Biochemist: What is the target, and where does the binder sit?

Structural biologist: It is a HigA-family addiction module antidote protein from Betaproteobacteria. A nanobody is modelled against a site made of helices and adjoining loops. All structures and binding effects here are computed, not measured.

Biochemist: The target sequence is: MRHPGTILREDVLPALDISPAEFAVRMGVSPQSVTDLLLEKCALSPEMALHIAAFLKTSPESWLNMQADMDRWSAT

The starting nanobody, numbered sequentially rather than by an antibody scheme, is: QVQLVETGGGLVQAGGSLRLSCAASGNTSGINTMGWYRQAPGKQRELVAAIDSQGYTKYADSVQGRFTISRDNAKNAVYLQMNSLTPEDTAVYFCNAKQVNLGGPSGVEYYWGQGTQVTVSS

Backbone model:
């Protein structure tokens, strides 16, 4: 099970050829919020999931489900 | 699966114009970036232009100022207006789409059209 931040850092941002700073600008969020997520220092919040989904044209549920799976895995 | 269908290629004299179109169909959720690549005989496939879901564009230096990429998000379609064409623009032009797919083996899937021939005669 991969953290949402890991998927963004390792797969998505490189494939789209955008930097973390550019990603933050595109979403309208602070660079620190993006850095914390990409370095796996925080869980993906519902608010951040909406920003990511809007930029990537994915469903917010896809991101929230992934974080929920991570939470279940961690709660053992 | 995403299918990409290109139209608009053909033969044109130098200095002329063409407009390429590409429409995506199938499971189009997560298509973030669409664009055009080209491959001339004996050369590797190269980026021509790309546009993301917010309209941010990127162009190869060789086409900057002559080509314009645009996008219709409602139709999942991308267009390439090619002006001031030269014989060096002769190539097969391929539509490309990058789909964010969290359920796949990687976070992004790539799709390509079959290509459309553009030939610019002198």
């Amino acid at each position: 099970m991969r953290h949402p931040g890991t998927i963004l850092r390792e797969d998505v941002l490189p494939a789209l050829d955008i930097s973390p700073a550019e990603f933050a600008v595109r979403m309208g969020v602070s660079p620190q919020s993006v850095t914390d997520l990409l370095l796996e220092k925080c869980a993906l919040s519902p608010e951040m999931a909406l920003h990511i989904a809007a930029f990537l044209k994915t469903s917010p549920e896809s991101w929230l489900n992934m974080q929920a799976d991570m939470d279940r895995w961690s709660a053992t | 699966q995403v299918q990409l269908v290109e139209t608009g290629g053909g033969l044109v004299q130098a200095g002329g114009s063409l407009r390429l179109s590409c429409a995506a169909s199938g499971n189009t959720s997560g298509i973030n970036t669409m664009g055009w690549y080209r491959q001339a005989p004996g050369k590797q496939r190269e980026l021509v232009a790309a546009i993301d879901s917010q309209g941010y564009t990127k162009y190869a230096d060789s086409v900057q100022g002559r080509f314009t990429i645009s996008r219709d998000n409602a139709k999942n379609a991308v267009y390439l207006q090619m002006n001031s064409l030269t014989p060096e623009d002769t190539a097969v032009y391929f539509c490309n789409a990058k789909q964010v797919n969290l359920g796949g083996p990687s976070g992004v899937e790539y799709y390509w059209g079959q290509g459309t021939q553009v030939t610019v005669s002198s």

Each step modifies the incumbent, the best design so far. Can I order Asn32Phe without worrying about losing binding?

Structural biologist: Yes, predicted binding improves greatly. In CDR1, Asn32 touches target Leu16 and hydrogen-bonds to the Phe55 backbone. Phenylalanine gives up that bond but nestles among Leu16, Ile18, Phe55 and Leu56, a hydrophobic patch that plausibly prefers a ring to an amide. This becomes the incumbent.

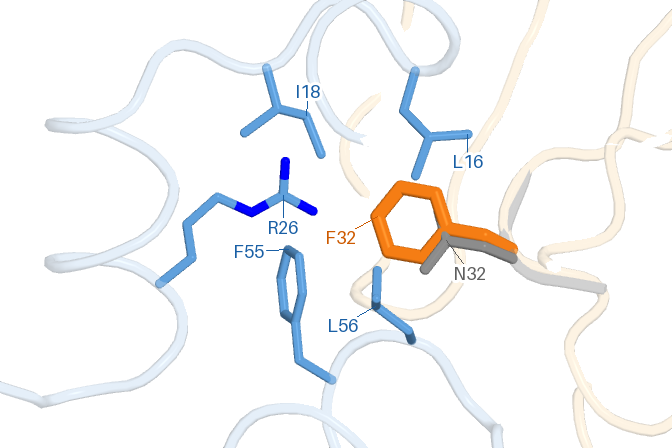
Asn32Phe near Leu16, Ile18, Phe55 and Leu56, with the old side chain gray, the new one orange and target residues blue. Each close-up shows one of several predicted models, with close polar atoms joined by dashes; some don't hold up in repeat predictions, and the text doesn't count them.

Biochemist: What is the expected outcome of Lys58Asn/Lys98Phe?

Structural biologist: Probably much diminished binding. Lys58 in CDR2 forms a salt bridge with target Asp17, while Lys98 in CDR3 bonds to the Ala15 backbone and leans on Leu16. The variant has no reliable modelled placement, and either loss could be responsible.

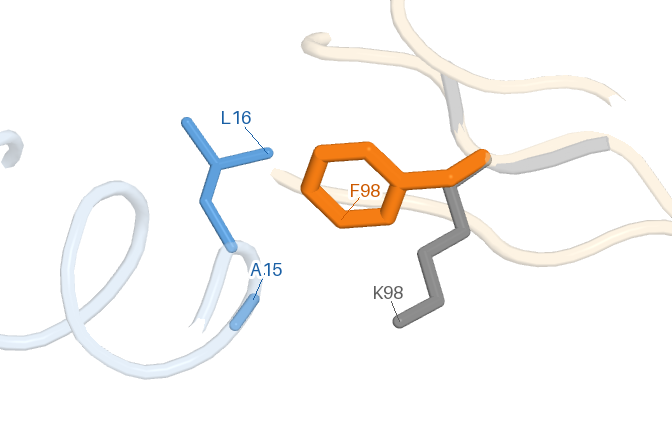
Lys98Phe beside target Ala15 and Leu16.

Biochemist: What verdict would you give Phe32Asn/Val100Ile?

Structural biologist: Very unfavourable; predicted binding falls sharply. Asn32 trades most of the ring's hydrophobic contacts for backbone hydrogen bonds. In CDR3, Val100 touches target Val12, Leu56 and Thr58, whereas isoleucine keeps only Thr58. Both changes thin the packing.

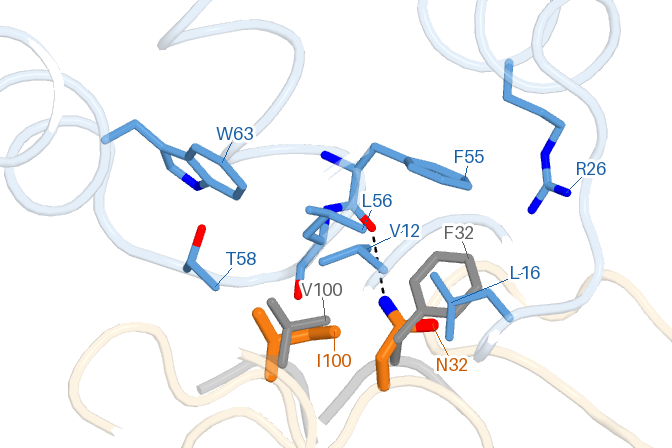
Phe32Asn/Val100Ile near target Val12, Leu16, Phe55, Leu56 and Thr58.

Biochemist: How does Thr33Tyr affect binding strength?

Structural biologist: It is predicted to be essentially unaffected. This CDR1 threonine grazes target Leu16, and tyrosine makes fuller contact. However, binder Phe32 loses Ile18 and Phe55 while gaining Ala15, so gains and losses may cancel. The incumbent stays.

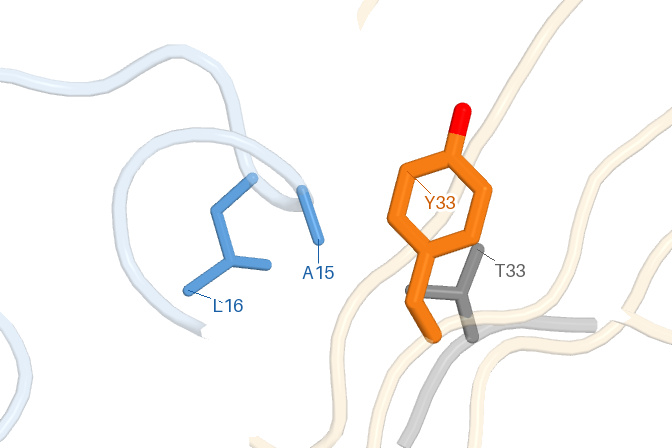
Thr33Tyr beside target Ala15 and Leu16.

Biochemist: Is Gln54Asp/Val108Trp stronger or weaker than the incumbent?

Structural biologist: Weaker, by prediction. In CDR2, aspartate swaps Gln54's hydrogen bonds to target Arg26 for a salt bridge and loses Phe55. In CDR3, Val108 lies against Val12, Ala15 and Leu16, but tryptophan retains only Ala15. The new charge pair does not appear to compensate.

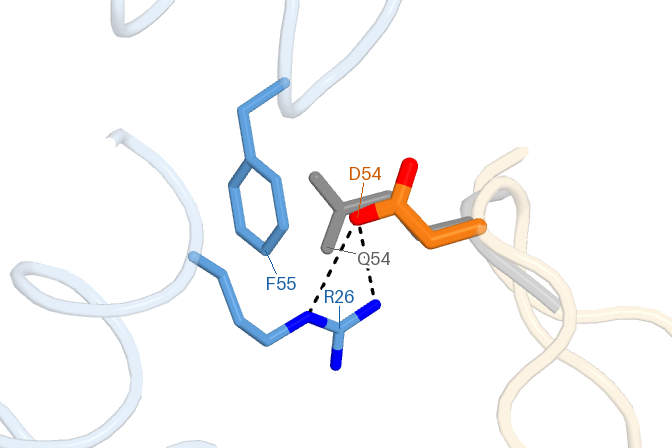
Gln54Asp beside target Arg26 and Phe55.

Biochemist: Can I order Leu102Tyr without risking binding?

Structural biologist: No, predicted binding drops. Leu102 in CDR3 rests against target Ser62, Trp63 and Met66. Tyrosine keeps these and adds a hydrogen bond to the Ser62 backbone, so the contacts don't explain the decline.

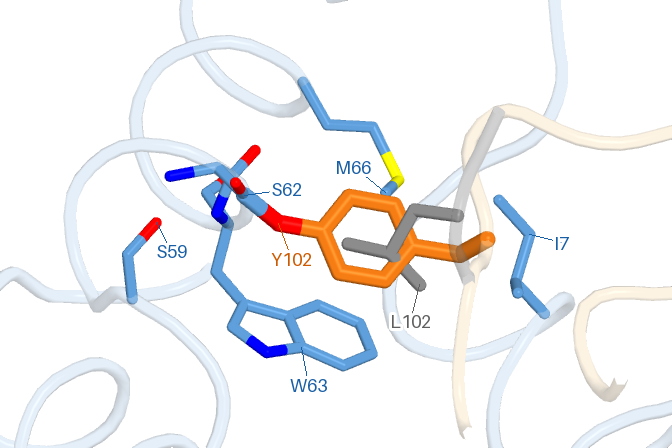
Leu102Tyr near target Ser62, Trp63 and Met66.

Biochemist: What should I expect from Gln54Gly/Gly107Ser?

Structural biologist: Probably improved binding. Gly54 surrenders the glutamine's hydrogen bonds to target Arg26 and its contact with Phe55. In CDR3, Gly107 only skims Val12, whereas serine meets Asp11 and hydrogen-bonds to it. Neither replacement can take sole credit, and both enter the incumbent.

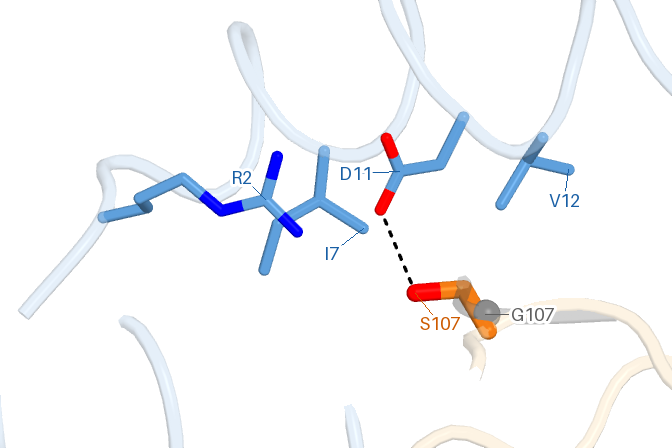
Gly107Ser near target Asp11 and Val12.

Biochemist: Your verdict on Asp52Glu/Tyr56Ser?

Structural biologist: Unfavourable; modelled binding goes down. Both sit in CDR2. Glu52 preserves the aspartate's salt bridge to target Arg26 and reaches Leu16, but Ser56 largely abandons the tyrosine's contact with Arg26. Binder Phe32 also slips off Ile18 and Phe55.

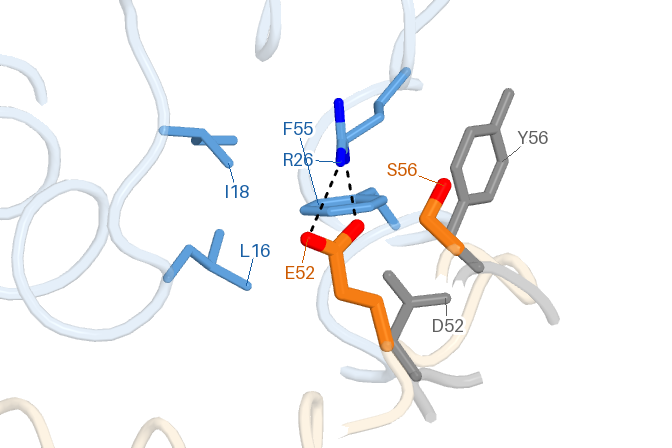
Asp52Glu/Tyr56Ser near target Leu16, Ile18, Arg26 and Phe55.

Biochemist: And the impact of Asp52Glu alone?

Structural biologist: Predicted binding strength decreases, so this replacement suffices for a loss. The salt bridge survives and contacts with target Leu16 and Arg26 are added. Perhaps the longer acid fits awkwardly beside the hydrophobic patch, though the contacts don't establish that.

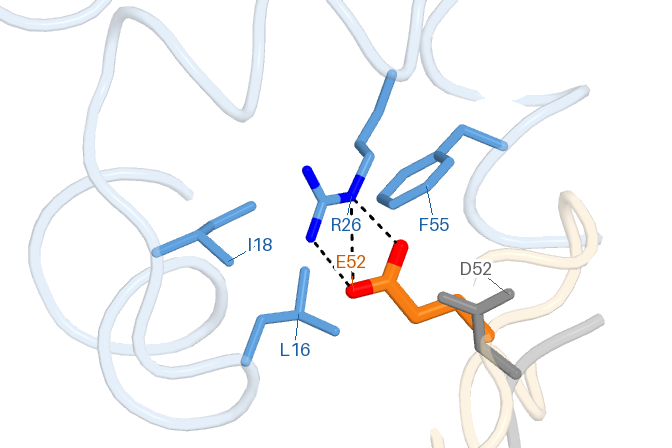
Asp52Glu near target Leu16 and Arg26.

Biochemist: Is Tyr110Leu stronger or weaker than the incumbent?

Structural biologist: Neither; it is predicted to be about on par. Tyr110 in CDR3 only brushes target Ala15, and leucine makes no lasting contact, so little seems to be at stake.

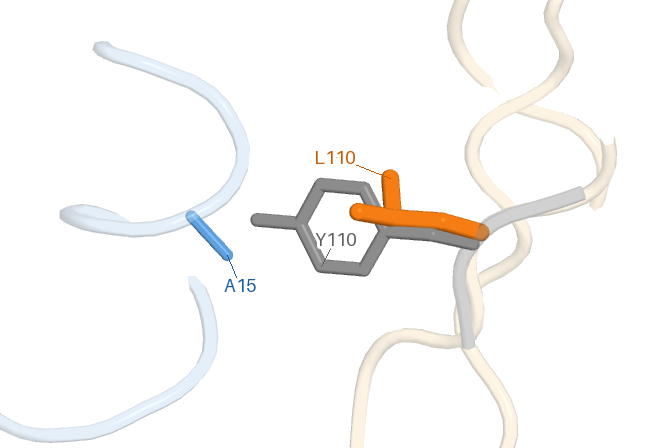
Tyr110Leu near target Ala15.

Biochemist: Can I safely order Val108Trp by itself?

Structural biologist: No, binding is expected to drop steeply. Valine contacts target Val12 and Ala15; tryptophan keeps Ala15 but exchanges Val12 for Asp11. The bulky ring probably cannot sit where valine does, which also fits the earlier pair containing it.

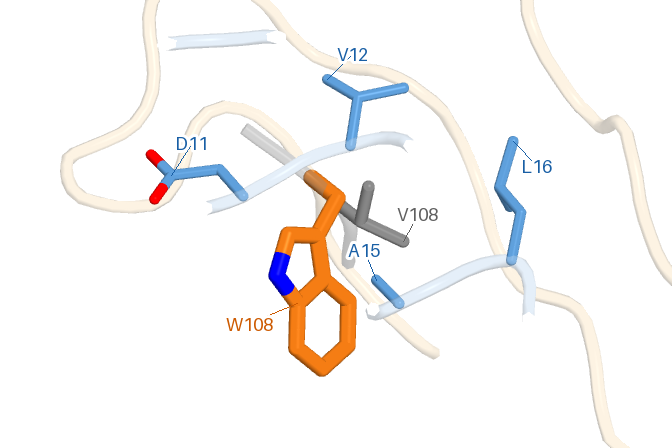
Val108Trp near target Asp11, Val12, Ala15 and Leu16.

Biochemist: What outcome is expected for Thr33Asn/Tyr56Val?

Structural biologist: Probably far weaker binding. Asn33 meets target Leu16 and Val56 still touches Arg26, but binder Phe32 loses Ile18 and Phe55, and Lys98 loses its bond to the Ala15 backbone. Those disturbances may be the cost, though I can't assign them to either replacement.

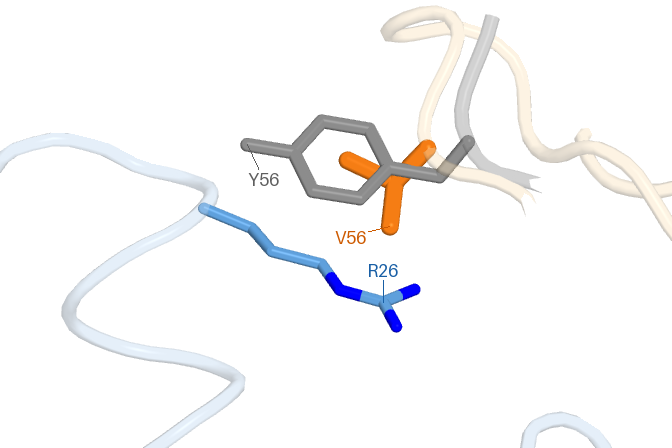
Tyr56Val beside target Arg26.

Biochemist: How would you judge Leu102Ser?

Structural biologist: Unfavourable; predicted binding declines. Leucine touches target Ser62 and Trp63 in this incumbent, and serine keeps only Trp63. With tyrosine also faring worse, a medium-sized aliphatic side chain seems to suit this spot.

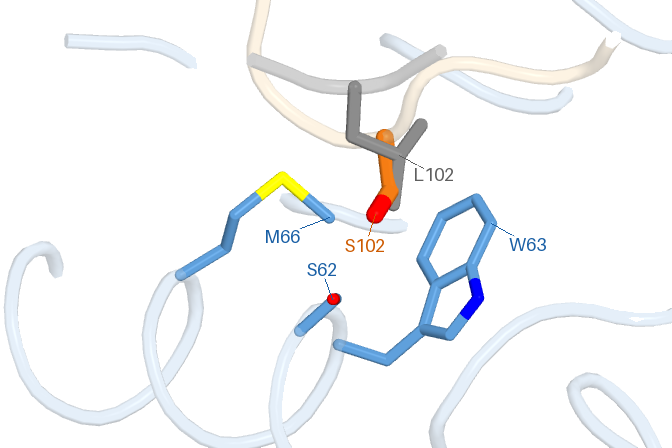
Leu102Ser near target Ser62, Trp63 and Met66.

Biochemist: What does Tyr56Gln do to binding strength?

Structural biologist: The prediction leaves it about unchanged. Glutamine lies against target Arg26 as tyrosine does, suggesting that this contact needs no aromatic ring.

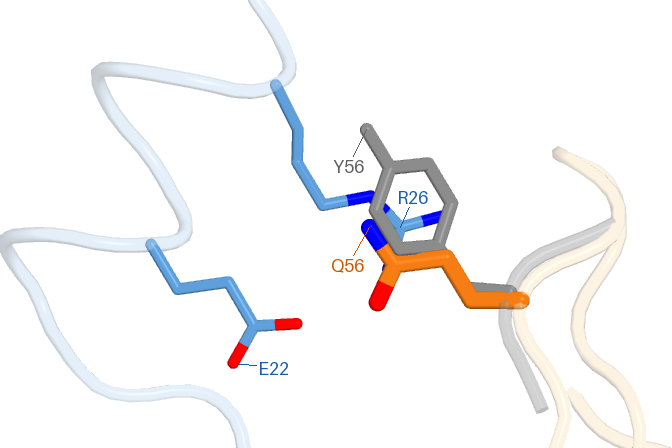
Tyr56Gln near target Glu22 and Arg26.

Biochemist: Is Tyr56Glu/Leu102Ile stronger or weaker?

Structural biologist: Neither, according to the predictions. Glu56 touches target Arg26 without forming a salt bridge. Ile102 keeps Ser62 and Trp63 and adds Met66, consistent with one aliphatic residue standing in for another. The incumbent is unchanged.

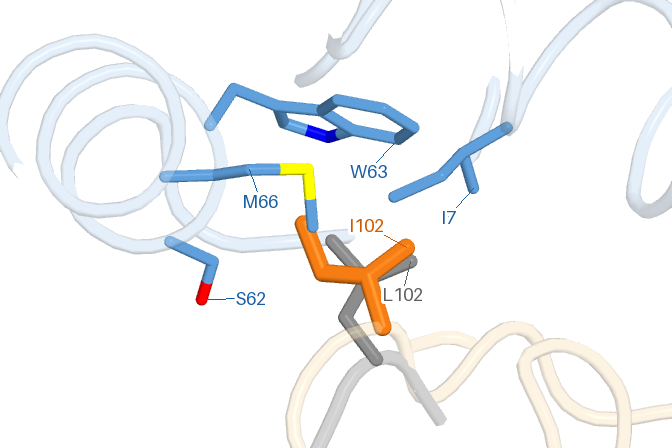
Leu102Ile near target Ser62, Trp63 and Met66.

Biochemist: Can I order Ser29Asp/Tyr110Met without losing binding?

Structural biologist: Yes, predicted binding holds steady. In CDR1, aspartate stays as loosely in touch with target Lys57 as serine does, despite its complementary charge. Met110 loses the tyrosine's faint contact with Ala15. Both positions look peripheral, and neither replacement is kept.

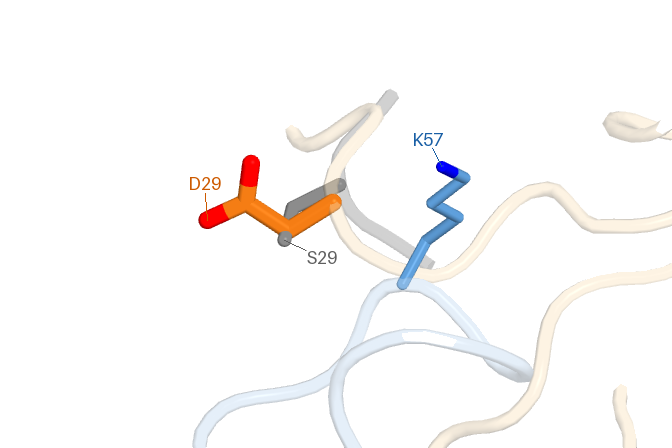
Ser29Asp near target Lys57.

Biochemist: What do you expect of Ser107Lys?

Structural biologist: Probably improved binding. Lysine loses the serine's hydrogen bond to target Asp11 but stays against that residue and extends to Ile7. Binder Leu102 gains Met66, and Val108 gains Leu16. The longer chain and a positive charge near an acid may both help, although no salt bridge is modelled. This becomes the incumbent.

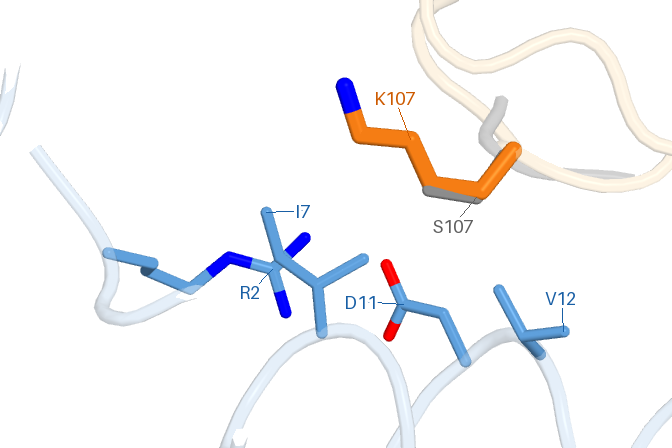
Ser107Lys near target Ile7 and Asp11.

Biochemist: What is your verdict on Phe32Asn alone?

Structural biologist: Very unfavourable; computed binding goes far down. Asparagine keeps target Leu16 and bonds to the Phe55 backbone, but the ring's packing with Ile18, Phe55 and Leu56 disappears. This mirrors the first step and supports hydrophobic burial as the reason.

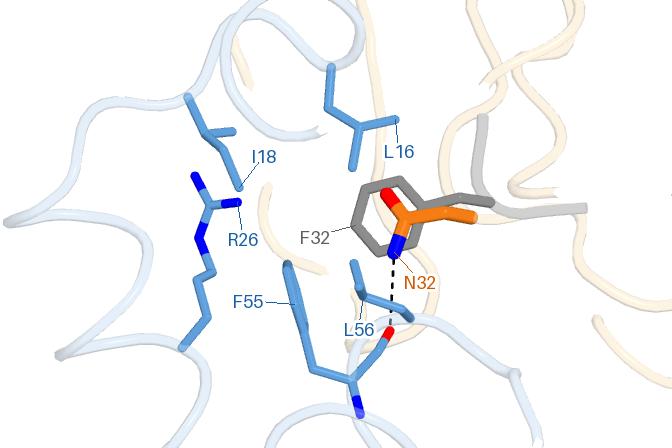
Phe32Asn near target Leu16, Ile18, Phe55 and Leu56.

Biochemist: Which design is best overall?

Structural biologist: The one carrying Asn32Phe/Gln54Gly/Gly107Lys. It is predicted to bind far better than the start, with a confidently modelled interface.

Its sequence is: QVQLVETGGGLVQAGGSLRLSCAASGNTSGIFTMGWYRQAPGKQRELVAAIDSGGYTKYADSVQGRFTISRDNAKNAVYLQMNSLTPEDTAVYFCNAKQVNLGGPSKVEYYWGQGTQVTVSS

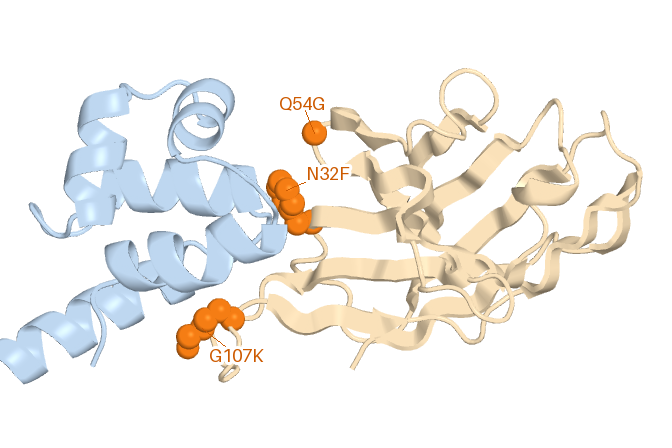
The final complex, with the target pale blue, the binder pale orange and side chains that differ from the start as orange spheres.

Biochemist: So what does this target want from a binder?

Structural biologist: The predictions favor phenylalanine at binder position 32, covering target Leu16, Ile18, Phe55 and Leu56. In CDR3 they favor compact valine at 108 against Val12, Ala15 and Leu16, leucine or perhaps isoleucine at 102 by Trp63 and Met66, and lysine at 107 along Ile7 and Asp11. They prefer the short Asp52 for the salt bridge to target Arg26.

Binder Lys58, paired with Asp17, and Lys98, bonded to the Ala15 backbone, look worth keeping, though they are only replaced together. Val100 and Gly54 likewise have support only from paired changes. Binder positions 29 and 110 appear tolerant, and 56 accepts glutamine.

The predictions disfavor asparagine at 32, tryptophan at 108, tyrosine or serine at 102, and glutamate at 52. Here, a well-fitted side chain generally appears to count for more than an extra hydrogen bond.